# Editing an antibody Fv against an Immunity protein 35 domain

The starting design is an antibody Fv that sits on its target mainly through the three heavy-chain CDRs, with a small contribution from the light chain. The target is an Immunity protein 35 domain-containing protein from Gammaproteobacteria, possibly just one domain of it.

Target sequence: MSMNLVEAEKIVLSELAKPSISNGIEVGLLTDETIEKDWGWVFFYQSIDFIKSGDFLDMLGGNAPIMINKRTGELIHTGTAYEVNYYIKEYEGSL

Starting design: VH: QVQLVQSGAEVKKPGASVKVSCKAFGYTFNNMLIHWVRQAPGQGLEWVGWIDLLIDRTNYAQKFQGRVTMTRDTSISTAYMELSRLRSDDTAVYYCARLDTDIKTPTIWGQGTMVTVSS VL: DIQMTQSPSSVSASVGDRVTIACRASESLGKYFNWYQQRPGKAPQLLIYAVSNLYSGVPSRFSGSGSGTDFTLTINSLQPEDFATYYCQQNLKYGMTFGGGTKLEIK

Nothing here is measured at the bench: the structures and all changes in binding are computed predictions. Numbering is sequential along each chain and follows no antibody scheme.

Heavy His35, Trp50 and Leu99 gather around target Phe56, while light Tyr32 and heavy Lys104 lie against its helical neighbour Leu57. Heavy Leu33 and Thr101 cover target Met59. In CDR-H2, heavy Leu54 and Ile55 meet target Leu30, Leu54 also reaches target Phe44, and heavy Arg57 hydrogen-bonds to the backbone of target Phe50.

Each mutant is made from, and compared with, the best design so far, called the parent sequence.

## Heavy Asn30Thr/Ile55Thr

Heavy Asn30 in CDR-H1 rests against target Pro65, and heavy Ile55 against target Leu30. With threonine at both positions, the mutant is predicted to bind worse. It cannot be placed reliably on the target, and this pair alone does not show which edit is responsible.

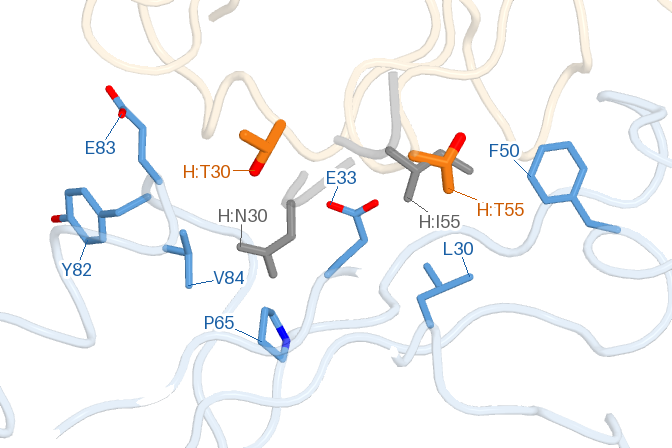
Heavy Asn30Thr/Ile55Thr overlaid on the parent pose near target Leu30, Pro65 and Glu83, with old side chains gray, new ones orange and target residues blue. The close-ups each come from a single predicted structure, whose polar contacts are dashed; only those that persist from model to model count as bonds in the text.

## Heavy Tyr27Leu/Leu33Phe

Both edits fall in CDR-H1, where heavy Tyr27 grazes target Tyr82 and heavy Leu33 contacts target Met59. The result is a predicted loss, with no dependable binding geometry. A phenylalanine ring may crowd Met59, but removing the tyrosine could equally disturb the antibody loop.

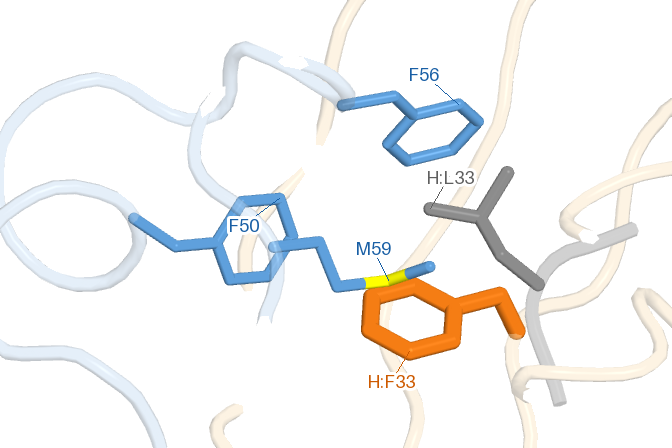
Heavy Leu33Phe beside target Phe50, Phe56 and Met59.

## Heavy Thr28Ser/Ile55Thr

Heavy Thr28 in CDR-H1 only brushes the target loop at Thr80, Ala81 and Tyr82, while heavy Ile55 lies on target Leu30. Predicted affinity decreases, and the new contacts are uncertain. Ile55Thr is shared with the first mutant, which makes it a suspect.

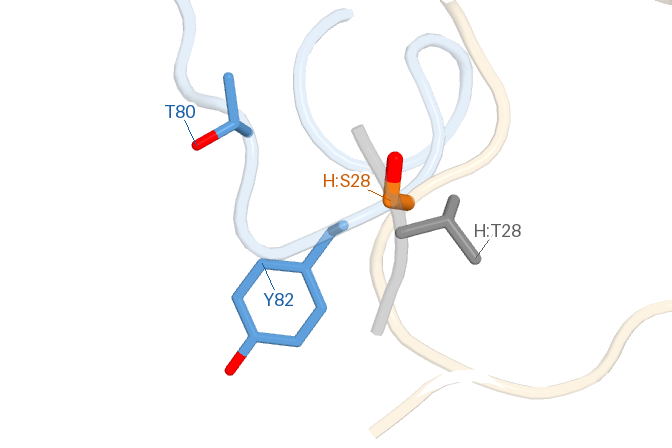
Heavy Thr28Ser overlaid on the parent pose near target Thr80 and Tyr82.

## Heavy Ile55Thr

Here only the isoleucine facing target Leu30 changes. This edit is expected to hurt on its own. No clear pose emerges, but threonine keeps the branched shape while being shorter and more polar, so it probably covers the leucine less well. That could account for both earlier losses involving Ile55Thr, leaving its companion edits unjudged.

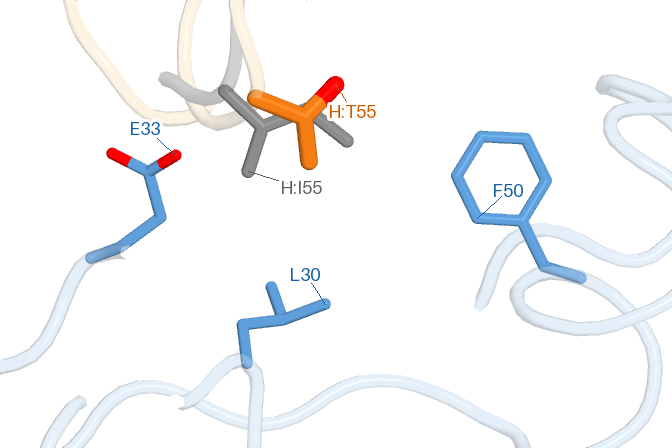
Heavy Ile55Thr overlaid on the parent pose near target Leu30, Glu33 and Phe50.

## Heavy Thr101Arg

Heavy Thr101 in CDR-H3 sits against target Met59. Arginine here gives a predicted loss and leaves the placement of the Fv in doubt. A long, charged side chain plausibly fits poorly where a compact one meets methionine.

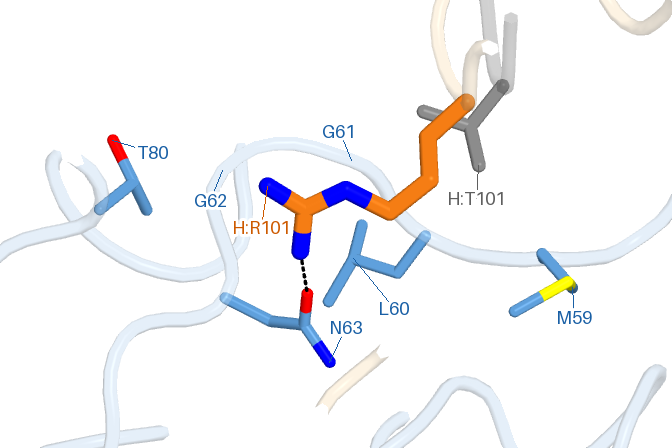
Heavy Thr101Arg beside the target loop from Met59 to Asn63, and Thr80.

## Heavy Trp50Tyr/light Leu92Glu

Heavy Trp50 in CDR-H2 presses on target Phe56, and light Leu92 in CDR-L3 just reaches target Leu57. Together the edits are predicted to weaken binding. Without a trustworthy complex the cause stays open: it could be the smaller ring against Phe56, the new charge near a hydrophobic patch, or both.

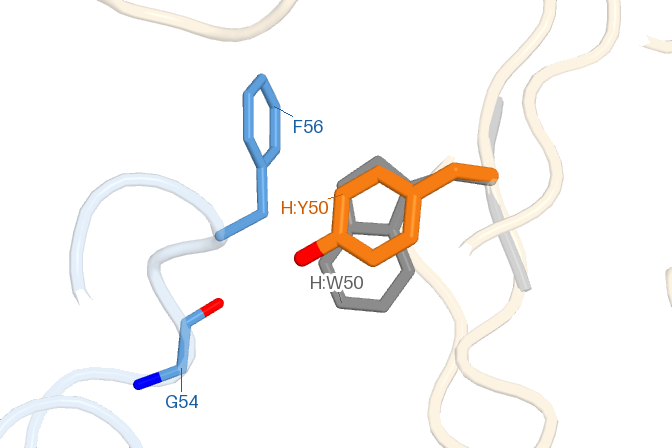
Heavy Trp50Tyr overlaid on the parent pose near target Gly54 and Phe56.

## Heavy Asn31Ser

Heavy Asn31 in CDR-H1 makes glancing contact with target Leu60 and Asn63. The serine mutant is predicted to bind worse, and its contacts cannot be assigned. Serine may simply be too short to reach this part of the target.

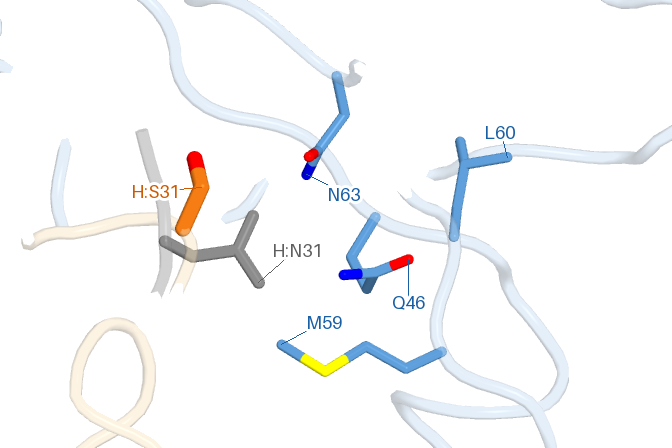
Heavy Asn31Ser with target Gln46, Met59, Leu60 and Asn63.

## Light Asn91Asp

Light Asn91 in CDR-L3 skims target Phe56 and Leu57. With aspartate, predicted affinity decreases and the pose is unresolved. Since the two side chains are nearly the same shape, the likely cost is holding a negative charge beside nonpolar groups, partly shielded from water.

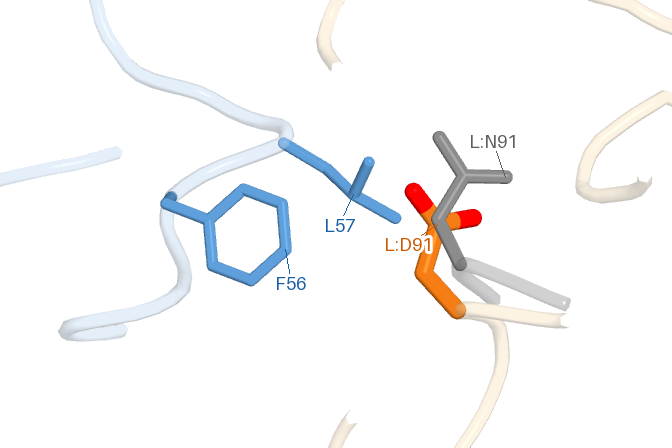
Light Asn91Asp overlaid on the parent pose near target Phe56 and Leu57.

## Heavy Lys104Val

Heavy Lys104 in CDR-H3 lies along target Leu57 and hydrogen-bonds to the target backbone at Leu57 and Met59. Valine is expected to hurt. The modelled complex is too uncertain to inspect, but a valine side chain has neither lysine's reach nor a hydrogen-bond donor, which probably matters here.

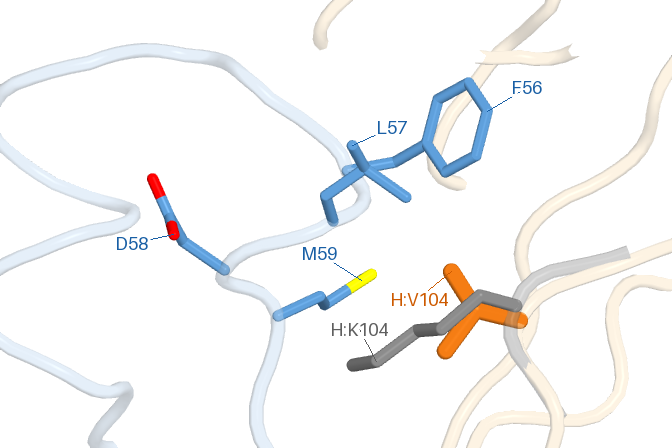
Heavy Lys104Val overlaid on the parent pose near target Phe56, Leu57, Asp58 and Met59.

## Heavy Phe29Ile/Trp50Phe

Heavy Phe29 in CDR-H1 has no consistent target contact, whereas heavy Trp50 meets target Phe56. The pair brings a predicted loss and no settled pose. Both mutants with a smaller ring at heavy position 50 fare worse, suggesting that tryptophan's broad surface is useful, although each carries a second edit.

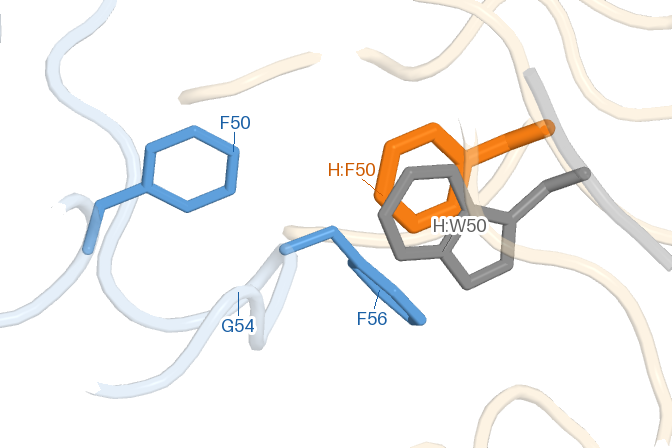
Heavy Trp50Phe with target Phe50, Gly54 and Phe56.

## Heavy Thr28Ser/Pro106Met

Heavy Thr28 lightly touches target Thr80 through Tyr82, and heavy Pro106 in CDR-H3 makes no lasting contact. Predicted affinity falls, again without a reliable complex. Losing proline might loosen CDR-H3, but that edit is not isolated. The starting design remains the parent sequence.

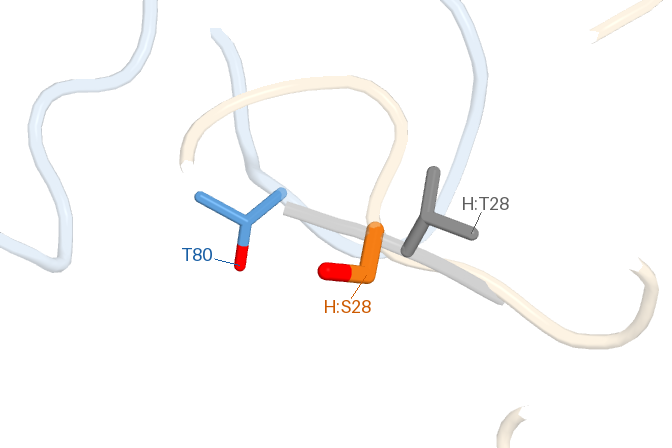
Heavy Thr28Ser next to target Thr80.

## Light Tyr94Lys

Light Tyr94 in CDR-L3 has no stable contact with the target. Lysine gives a predicted gain, and this mutant becomes the parent sequence.

Light Lys94 hydrogen-bonds to the backbone of target Ser53 and lies across Gly54 and Asp55. Its flexible chain probably delivers a donor where the rigid ring could not, and the nearby aspartate may favor a positive charge. Elsewhere, heavy Ser77 gains a hydrogen bond to target Glu83.

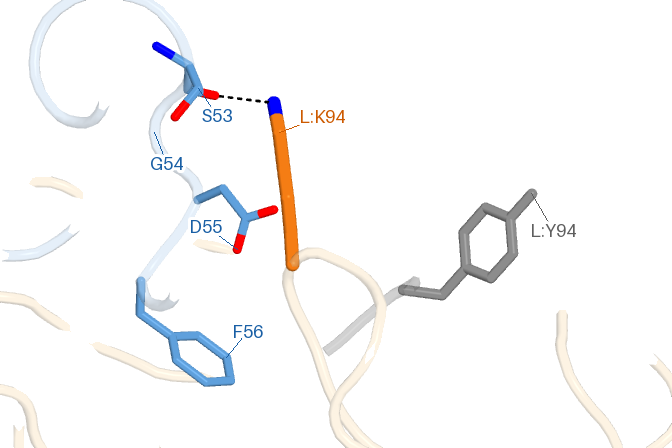
Light Tyr94Lys near target Ser53, Gly54, Asp55 and Phe56, with the old binder overlaid on the new pose.

## Heavy Asn31Met

In the current parent sequence, heavy Asn31 contacts target Met59 and hydrogen-bonds to target Asn63 and the Leu60 backbone. Methionine leaves predicted affinity about the same, so the edit is not kept.

Heavy Met31 rests on target Asn63 without those hydrogen bonds. Meanwhile heavy Tyr27 gains contact with target Thr80, and heavy Thr28 bonds to the backbone of target Tyr82. The gains and losses may roughly cancel.

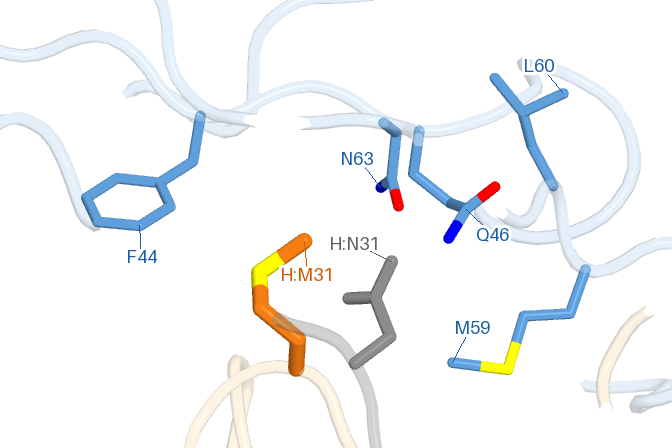
Heavy Asn31Met with target Phe44, Gln46, Met59, Leu60 and Asn63.

## Heavy Thr28Ser/Asn30Thr

Heavy Thr28 now grazes target Thr80 and Ala81, and heavy Asn30 hydrogen-bonds to the backbone of target Gly79. The double mutant is predicted to bind better, and both edits are carried forward.

Heavy Ser28 settles against target Thr80 with a backbone-to-backbone hydrogen bond, and heavy Tyr27 also contacts Thr80. Target Glu83 loses its bond to heavy Ser77 but bonds to heavy Thr30 and the backbone of heavy Phe29. The smaller side chains may let CDR-H1 lie closer to this target loop, though neither edit can be credited alone. Both appeared earlier in losing mutants, with other partners and before light Lys94, so a losing pair need not condemn each member.

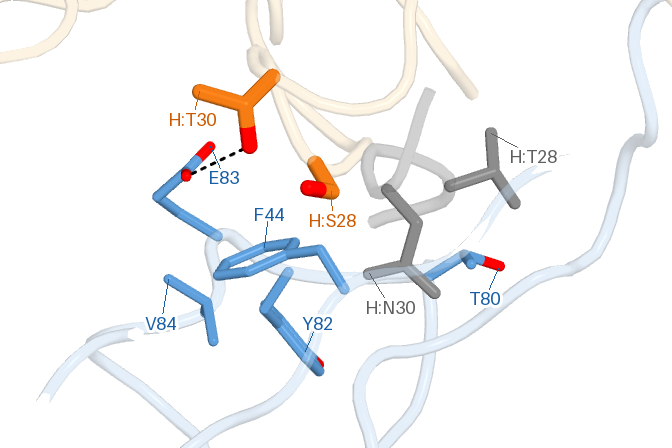
Heavy Thr28Ser/Asn30Thr near target Thr80, Tyr82 and Glu83, with the old binder overlaid on the new pose.

## Heavy Asn31Met alongside Ser28 and Thr30

With its neighbours changed, heavy Asn31 retains only its hydrogen bond to target Asn63. This time predicted affinity increases with methionine, which joins the parent sequence.

Heavy Met31 contacts both Asn63 and Phe44, on a target strand. Methionine suits an aromatic neighbour, and the asparagine now has less to give up. That probably explains why the same edit was neutral before.

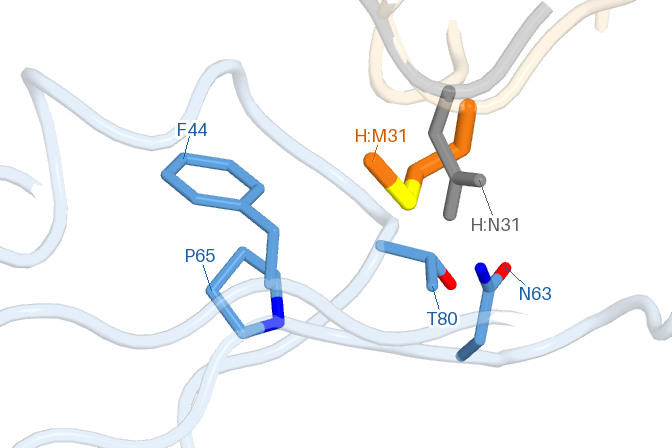
Heavy Asn31Met with target Phe44, Asn63, Pro65 and Thr80.

## Light Gly30Asn

Light Gly30 in CDR-L1 makes no persistent target contact. Asparagine is expected to help, and the edit is kept.

Light Asn30 itself only brushes target Leu57, which hardly explains the result. However, light Asn91 now lies against Leu57, light Met96 against target Phe56, and light Lys94 again meets target Gly54. Replacing a flexible glycine may steady the light-chain loops.

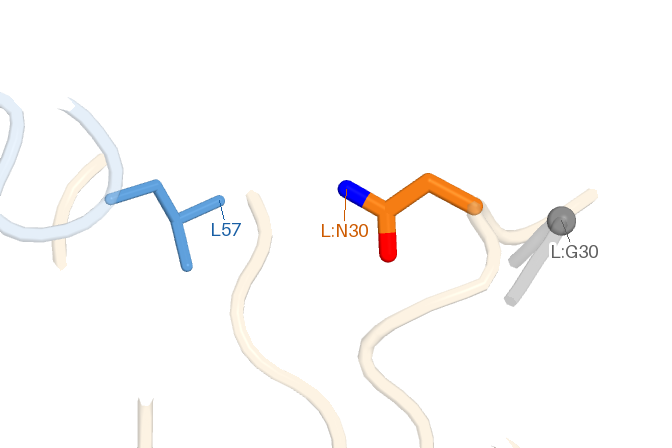
Light Gly30Asn near target Leu57.

## What this target wants from a binder

The best design overall carries heavy Thr28Ser/Asn30Thr/Asn31Met and light Gly30Asn/Tyr94Lys. It is predicted to bind far better than the start, and its interface is modelled with confidence.

Final design: VH: QVQLVQSGAEVKKPGASVKVSCKAFGYSFTMMLIHWVRQAPGQGLEWVGWIDLLIDRTNYAQKFQGRVTMTRDTSISTAYMELSRLRSDDTAVYYCARLDTDIKTPTIWGQGTMVTVSS VL: DIQMTQSPSSVSASVGDRVTIACRASESLNKYFNWYQQRPGKAPQLLIYAVSNLYSGVPSRFSGSGSGTDFTLTINSLQPEDFATYYCQQNLKKGMTFGGGTKLEIK

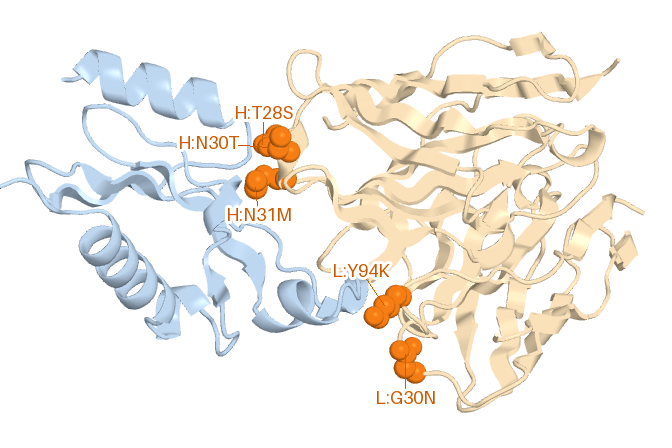
The whole final complex, with the target pale blue, the binder pale orange and side chains that differ from the start as orange spheres.

The predictions favor a largely nonpolar enclosure for target Phe56 and Leu57, built from heavy His35, Trp50 and Leu99 and light Tyr32, Asn91 and Met96. Beside it, they favor modestly sized heavy Leu33 and Thr101 on target Met59, hydrophobic heavy Met31 and Leu54 on target Phe44, and heavy Ile55 on target Leu30.

The favored polar contacts mostly use the target's backbone. Long, basic side chains at heavy Arg57, heavy Lys104 and light Lys94 reach it at Phe50 and Ile51, at Leu57, and at Ser53, respectively. Small hydroxyl-bearing residues at heavy positions 28 and 30 together suit the target loop around Thr80 and Glu83, and methionine at heavy 31 gives a predicted gain only once they are present. Asparagine is preferred to glycine at light 30.

Judged on the starting design, the predictions argue against threonine at heavy 55, serine at heavy 31, arginine at heavy 101, valine at heavy 104 and a negative charge at light 91. Shrinking heavy Trp50 also looks unfavorable, though that evidence comes only from paired edits.